# Side-chain replacements in a nanobody against dipeptidase E

The target was peptidase S51 dipeptidase E from Bifidobacterium.

Target sequence: MKQLFLTSSFAEVADKVEDAAGDSLKGRTVAFIATANLPEESDWYVRDARKAFADLGCRIDELEISTADQDTIRKSLEEDELIYLSGGNTFFLLQELQKTGAGEQIKDQVNRGKLYIGESAGSVVTGPDIAYLEAMDPRSAAPDLTSTEGLNLVDFHPLPHYTEEPFAETNYQIIEQYRDSLPIVAITNSQVIRVCDRCLSIL

Starting nanobody, numbered sequentially along the chain: QVQLQESGGGLVQAGGSLRLSCAASGSTFIRNYMGWYRQAPGKQRELVAVILGSYTNYADSVKGRFTISRDNAKNTVYLQMDSLRPEDTAVYYCNADEVLFGEDSYWGQGTQVTVSS

This is the structural model for those sequences.
Amino acid sequence: MKQLFLTSSFAEVADKVEDAAGDSLKGRTVAFIATANLPEESDWYVRDARKAFADLGCRIDELEISTADQDTIRKSLEEDELIYLSGGNTFFLLQELQKTGAGEQIKDQVNRGKLYIGESAGSVVTGPDIAYLEAMDPRSAAPDLTSTEGLNLVDFHPLPHYTEEPFAETNYQIIEQYRDSLPIVAITNSQVIRVCDRCLSIL
Amino acid sequence: QVQLQESGGGLVQAGGSLRLSCAASGSTFIRNYMGWYRQAPGKQRELVAVILGSYTNYADSVKGRFTISRDNAKNTVYLQMDSLRPEDTAVYYCNADEVLFGEDSYWGQGTQVTVSS
């Protein structure tokens, strides 16, 4: 059973994750992937996410896919009970997922029922294609990216930070440009897209 | 932009079935989040069922009895209502979101469903 918990700001909605998972997360291990943050100058949302998992009682397995060896990536993704991808630059995240093969491994684990938690960039990358995010995230952070095809874990396009400053105007521009061609699902910082196989809800 | 027209409501005996239709016109429909809501007298409008692409979600009170579906060729969304109960009596509204959940959405005028005991 496929399970995704897609957020704009994980720390703001972390209190909803155990109900969505149908169980306590205390003692569970998280493959904590903050790769999207690497080209960013600020990491406060990554620190907040780390604290949120600790407050839930999770054990955090820090996994930097851009530098870890392939055996480490495979073992962490197979053995850890949850997968978390942070916010940051969506194009850089996708580049590193493609270059390392971690994207296909994440897809395999999630399709087998492992809970995926995405924040901002980590939510967007689960869709079919990320090109619509160019107005929000500079593609220049990912000079080696050759395809904007996402992980295809969902068949809609998440749009995080809906109505939230400083993103509000950019979100409206994206919606105006793409609403007739893409199935976009937008969420605020206080909302969550929950996917459970063929069921989609906003929390 | 988007205009919605509901049909298929009416009076039915408990245990019976109805099929509601919502024909959409205007802008491109197939990428929108579509849904059915209902409002009984003296109550707030509540979600009944939603569909986006292949994803569906149902209110607990209708799960197993109601089925939402869409026909993209006809720009139409359906609500098949089986095993109807008097508690299902309400005005049923079709809803279309312009690819967003929330208040930037389009509503039909509603169709009355009355279930007699």

All structures and binding effects described here were computed, and none was measured.

## Step 1: Y55N

In silico, Y55N lowered affinity relative to the starting design, which served as the template. In CDR2, Tyr55 had hydrogen-bonded to the backbone of target Asp155 and packed against that residue, Phe156, Val195, Arg198 and Leu200. The variant had no reliable pose, suggesting that a small amide could not cover this largely hydrophobic patch.

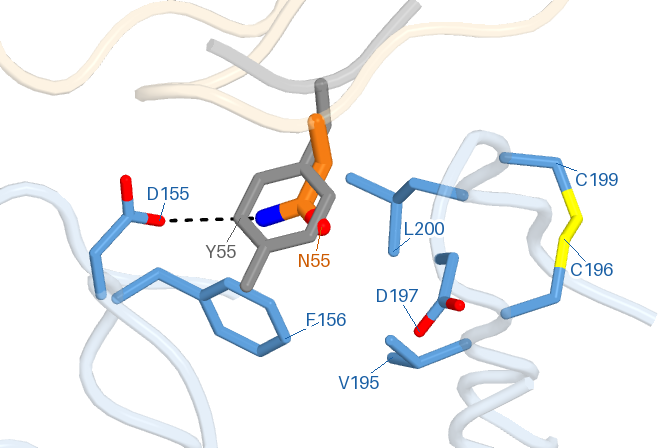
Y55N near target Asp155, Phe156, Val195 and Leu200, with the old side chain gray, the new one orange and target residues blue. In every panel, a dashed line is a polar contact in that particular model; the text goes by what most predictions agree on, which may be fewer bonds.

## Step 2: Y55I

The Y55I variant was predicted to bind less tightly than the template. It could not be placed with confidence either. Isoleucine lacks the flat ring and hydroxyl of tyrosine, so hydrophobicity alone appeared insufficient here.

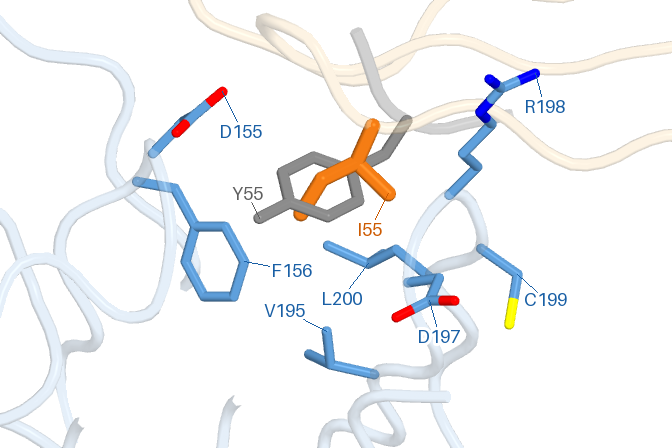
Y55I near target Asp155, Phe156, Val195 and Leu200.

## Step 3: L100P

Following L100P, the modelled binder held the target about as tightly as the template did. Leu100 in CDR3 had rested against target Tyr162 and Ala186, whereas proline only grazed Ala186. That packing seemed to matter little in this pose, and leucine was retained.

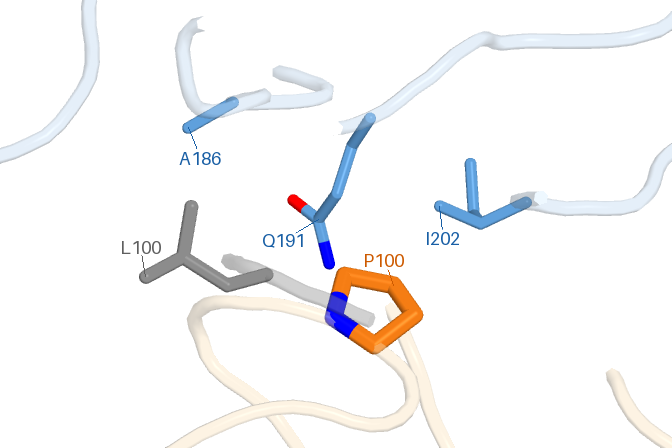
L100P near target Ala186, Gln191 and Ile202.

## Step 4: D104E

The D104E change was roughly neutral for predicted binding and was not kept. Asp104 in CDR3 had only brushed target Tyr162, and the longer glutamate found no lasting partner.

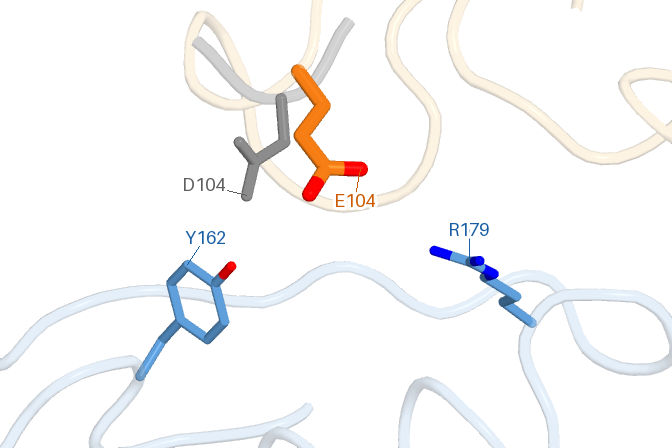
D104E near target Tyr162 and Arg179.

## Step 5: L52G

L52G was expected to weaken the complex. Leu52 in CDR2 had packed against target Phe156, and with glycine no dependable pose emerged. Removing the side chain probably cost hydrophobic contact and may have loosened the loop.

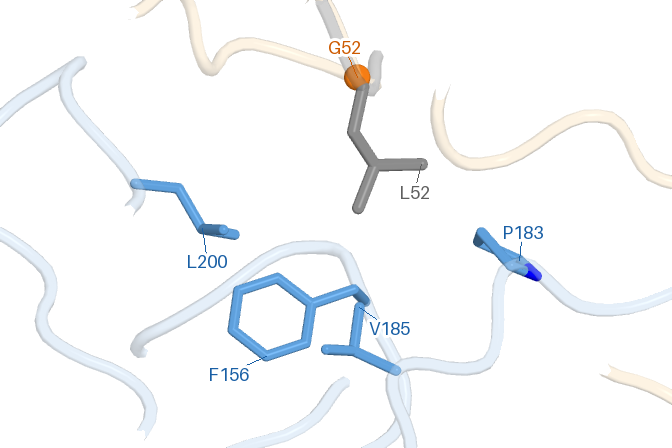
L52G near target Phe156, Pro183, Val185 and Leu200.

## Step 6: T28V+R31Y

The T28V+R31Y variant showed computed binding on par with the template, which stayed in place. In CDR1, Val28 lost the faint contact of threonine with target Arg179 and Asp180. Tyr31 covered target Asp180 through Pro183, as arginine had, and added a hydrogen bond to the Ser181 backbone. Binder Leu52 meanwhile left target Phe156, so gains and losses may have cancelled.

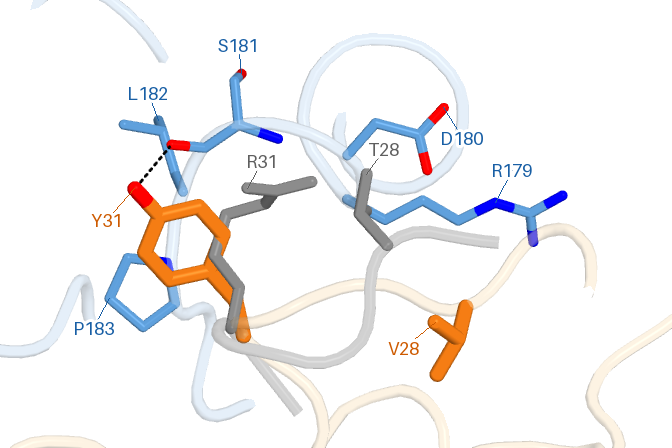
T28V+R31Y near target Arg179 through Pro183.

## Step 7: Y55D+D104G

In silico, Y55D+D104G reduced affinity. No trustworthy pose remained. Replacing Tyr55 with a carboxylate near target Asp155 seemed more damaging than losing the marginal contact of binder Asp104, although the effects were not separated.

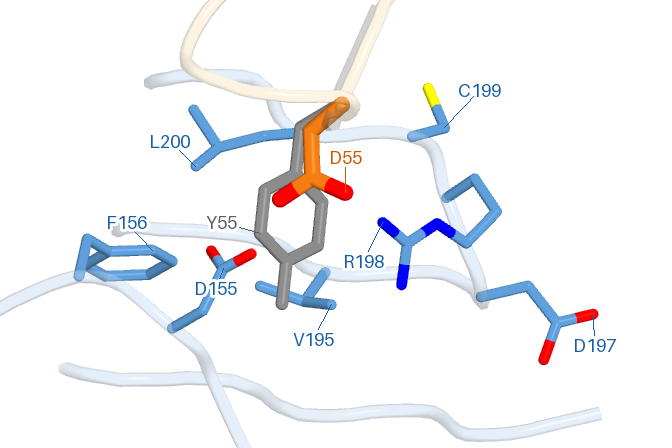
Y55D near target Asp155, Phe156, Val195 and Leu200.

## Step 8: Y55N+V99M

The Y55N+V99M variant was modelled as binding less tightly than the template. Val99 in CDR3 had contacted target Ile175, but the variant's placement was too uncertain to assess methionine there. Y55N alone had behaved similarly, and V99M did not rescue it.

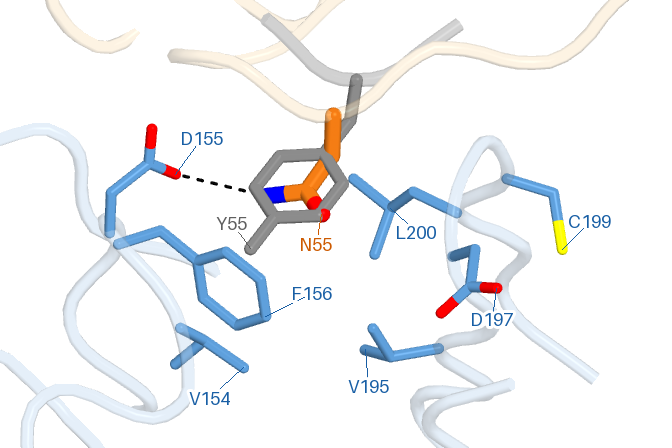
Y55N near target Asp155, Phe156, Val195 and Leu200.

## Step 9: F101G

Following F101G, the nanobody was predicted to bind far more tightly, and this variant became the template. Phe101 in CDR3 had packed against target Ile202, while glycine only skimmed Tyr162, Ala186 and Ile202. However, the pose shifted. Binder Leu100 gained backbone-to-backbone hydrogen bonds with target strand residues Ile184 and Ala186, and binder Leu52 moved from target Phe156 to Leu200. Removing the ring, perhaps aided by the flexibility of glycine, apparently let CDR3 pair with the strand.

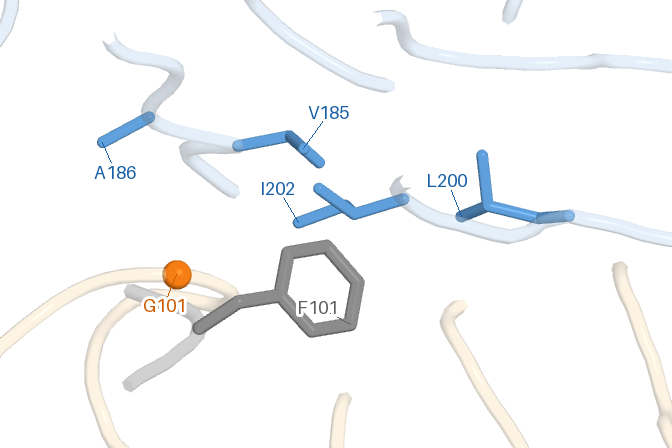
F101G near target Val185, Ala186, Leu200 and Ile202.

## Step 10: N57I+G101M

The N57I+G101M change severely hurt predicted binding relative to the F101G template. The binder no longer settled convincingly on the target. Isoleucine lacked the amide of CDR2 Asn57, which had hydrogen-bonded to the backbone of target Leu200, and methionine restored bulk at position 101. Either could have been responsible.

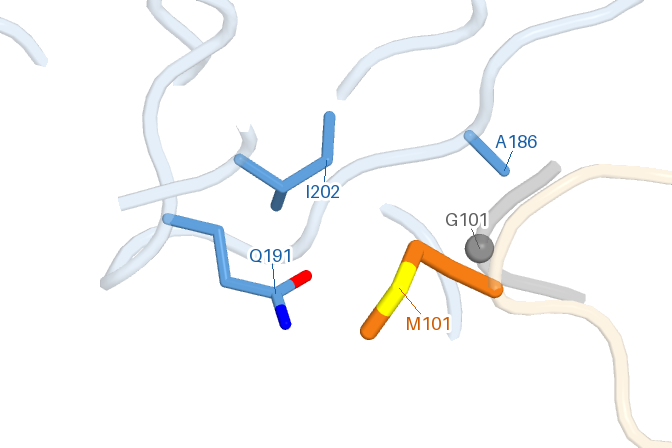
G101M near target Ala186, Gln191 and Ile202.

## Step 11: I30G

I30G was expected to weaken the complex. Neither residue at this CDR1 position touched the target steadily, so the effect was probably indirect, through loop shape. Binder Thr28 and Arg31 gained packing along target Asp180 to Leu182. CDR2, however, lost the contacts of Leu52 with target Leu200 and Tyr55 with target Val195, as well as a backbone hydrogen bond from Ser54 to target Asp155.

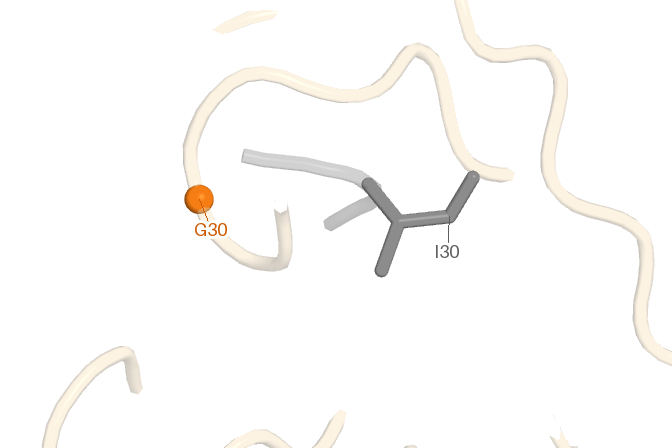
I30G, with no target residue close enough to be drawn.

## Step 12: N57D

The N57D variant showed much weaker computed binding than the template. Aspartate lost the hydrogen bond to the backbone of target Leu200 and barely reached Cys199 through Ser201. Unlike an amide, a carboxylate cannot donate a hydrogen bond, which plausibly explained the loss. Binder Leu52 slipped from target Leu200 back to Phe156, and new contacts of binder Arg31 with target Ser181 and Pro183 did not compensate.

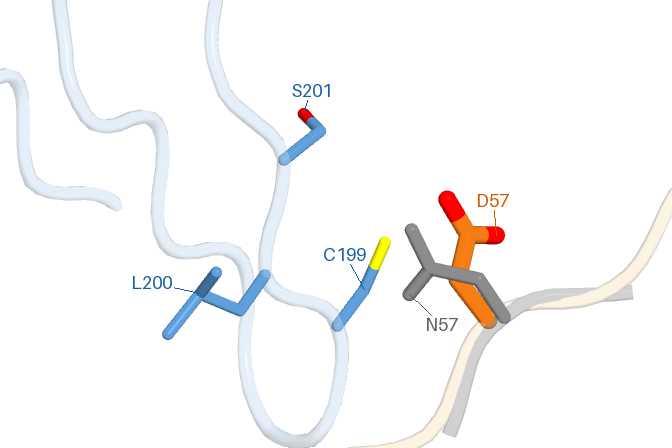
N57D near target Cys199, Leu200 and Ser201.

## Step 13: Y33E

In silico, Y33E sharply lowered affinity. Tyr33 in CDR1 had lain against target Pro183 and Ile184 and hydrogen-bonded to the Ile184 backbone. Glutamate gave no well-defined complex, probably because a charged group suited this nonpolar surface poorly and could not donate that bond.

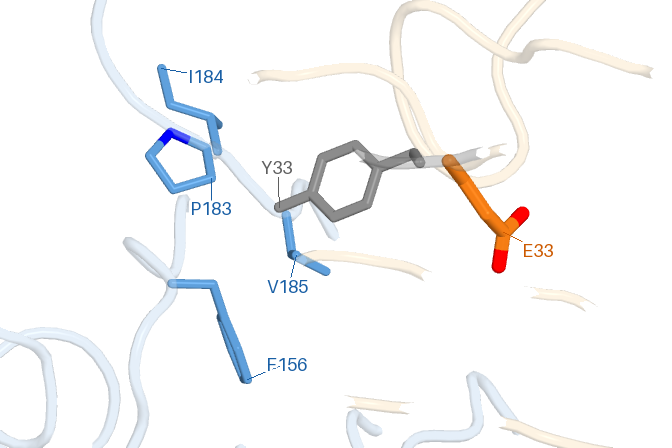
Y33E near target Phe156, Pro183, Ile184 and Val185.

## Step 14: N32Y+E98R

The N32Y+E98R variant was predicted to bind more tightly and became the new template. In CDR1, Tyr32 packed against target Pro183, which asparagine had scarcely touched. In CDR3, Glu98 had formed a salt bridge with target Arg179 while lying near the like-charged Asp180. Arg98 reversed this arrangement, bridging to Asp180 while still packing against the now like-charged Arg179. Both added packing and the exchanged salt bridge may have contributed, as neither replacement was tested alone.

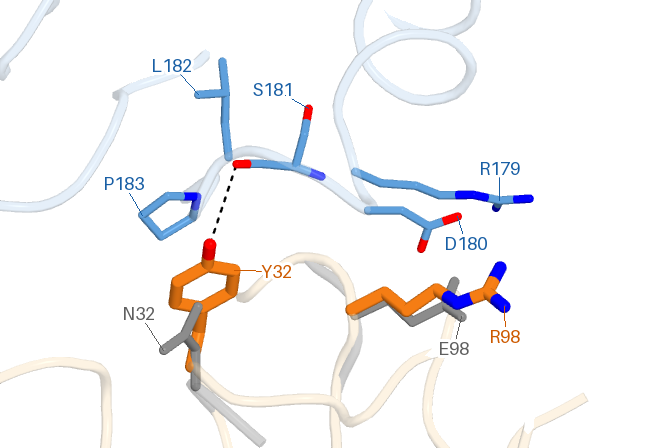
N32Y+E98R near target Arg179, Asp180 and Pro183.

## Step 15: I30G+L100Y

Following I30G+L100Y, modelled binding was far weaker than that of the template. Gly30 still made no steady contact. Tyr100 kept the backbone bonds of leucine and its packing against target Val185, Leu200 and Ile202. Elsewhere, binder Tyr32 left target Pro183, binder Tyr55 traded target Cys199 for Asp155, and binder Arg31 bonded to the backbone of target Asp180. These changes did not clearly explain so large a drop. I30G had already been unfavorable on the previous template, so the part played by L100Y remained uncertain.

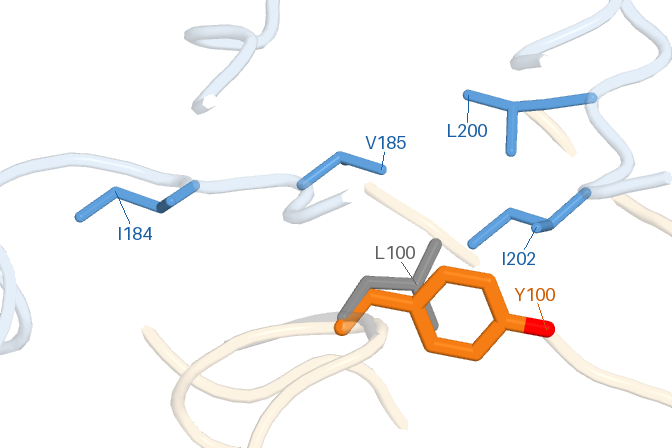
L100Y near target Ile184, Val185, Leu200 and Ile202.

## Final design and preferences of the target

The best design carried N32Y+E98R+F101G. It had a confidently modelled interface and was predicted to bind far better than the starting nanobody.

Final sequence: QVQLQESGGGLVQAGGSLRLSCAASGSTFIRYYMGWYRQAPGKQRELVAVILGSYTNYADSVKGRFTISRDNAKNTVYLQMDSLRPEDTAVYYCNADRVLGGEDSYWGQGTQVTVSS

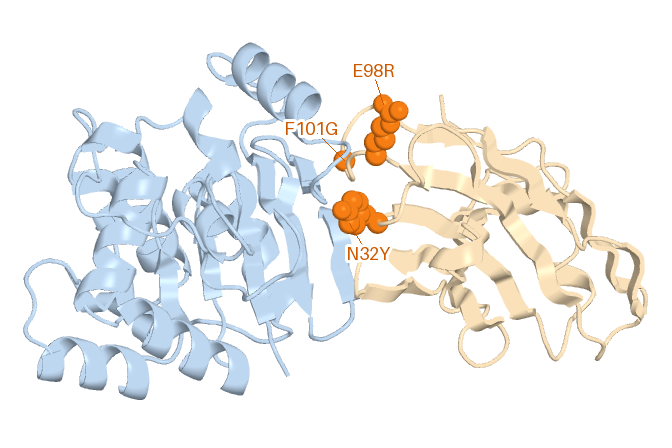
The final complex, with the target pale blue, the binder pale orange and side chains differing from the start as orange spheres.

The predictions favored a binder that hydrogen-bonded to the backbone of two target strands and covered the adjoining hydrophobic surface. Binder Leu100 paired with target Ile184 and Ala186, apparently enabled by glycine at position 101. Binder Thr56 paired with target Arg198, and the amide of Asn57 engaged the backbone of target Leu200.

The preferred binder side chains were tyrosine at 55 for the patch around target Phe156 and Val195, tyrosine at 33 for target Pro183 and Ile184, and leucine at 52 for target Leu200. Tyr32 and Arg98 were favored as a pair, meeting target Pro183 and Asp180, respectively. Binder Ser54 and Asp104 added polar contacts with target Asp155 and Arg179, respectively.

The predictions argued against acidic residues at binder positions 33 and 57, glycine at 30 or 52, bulk at 101, and every replacement tried for Tyr55.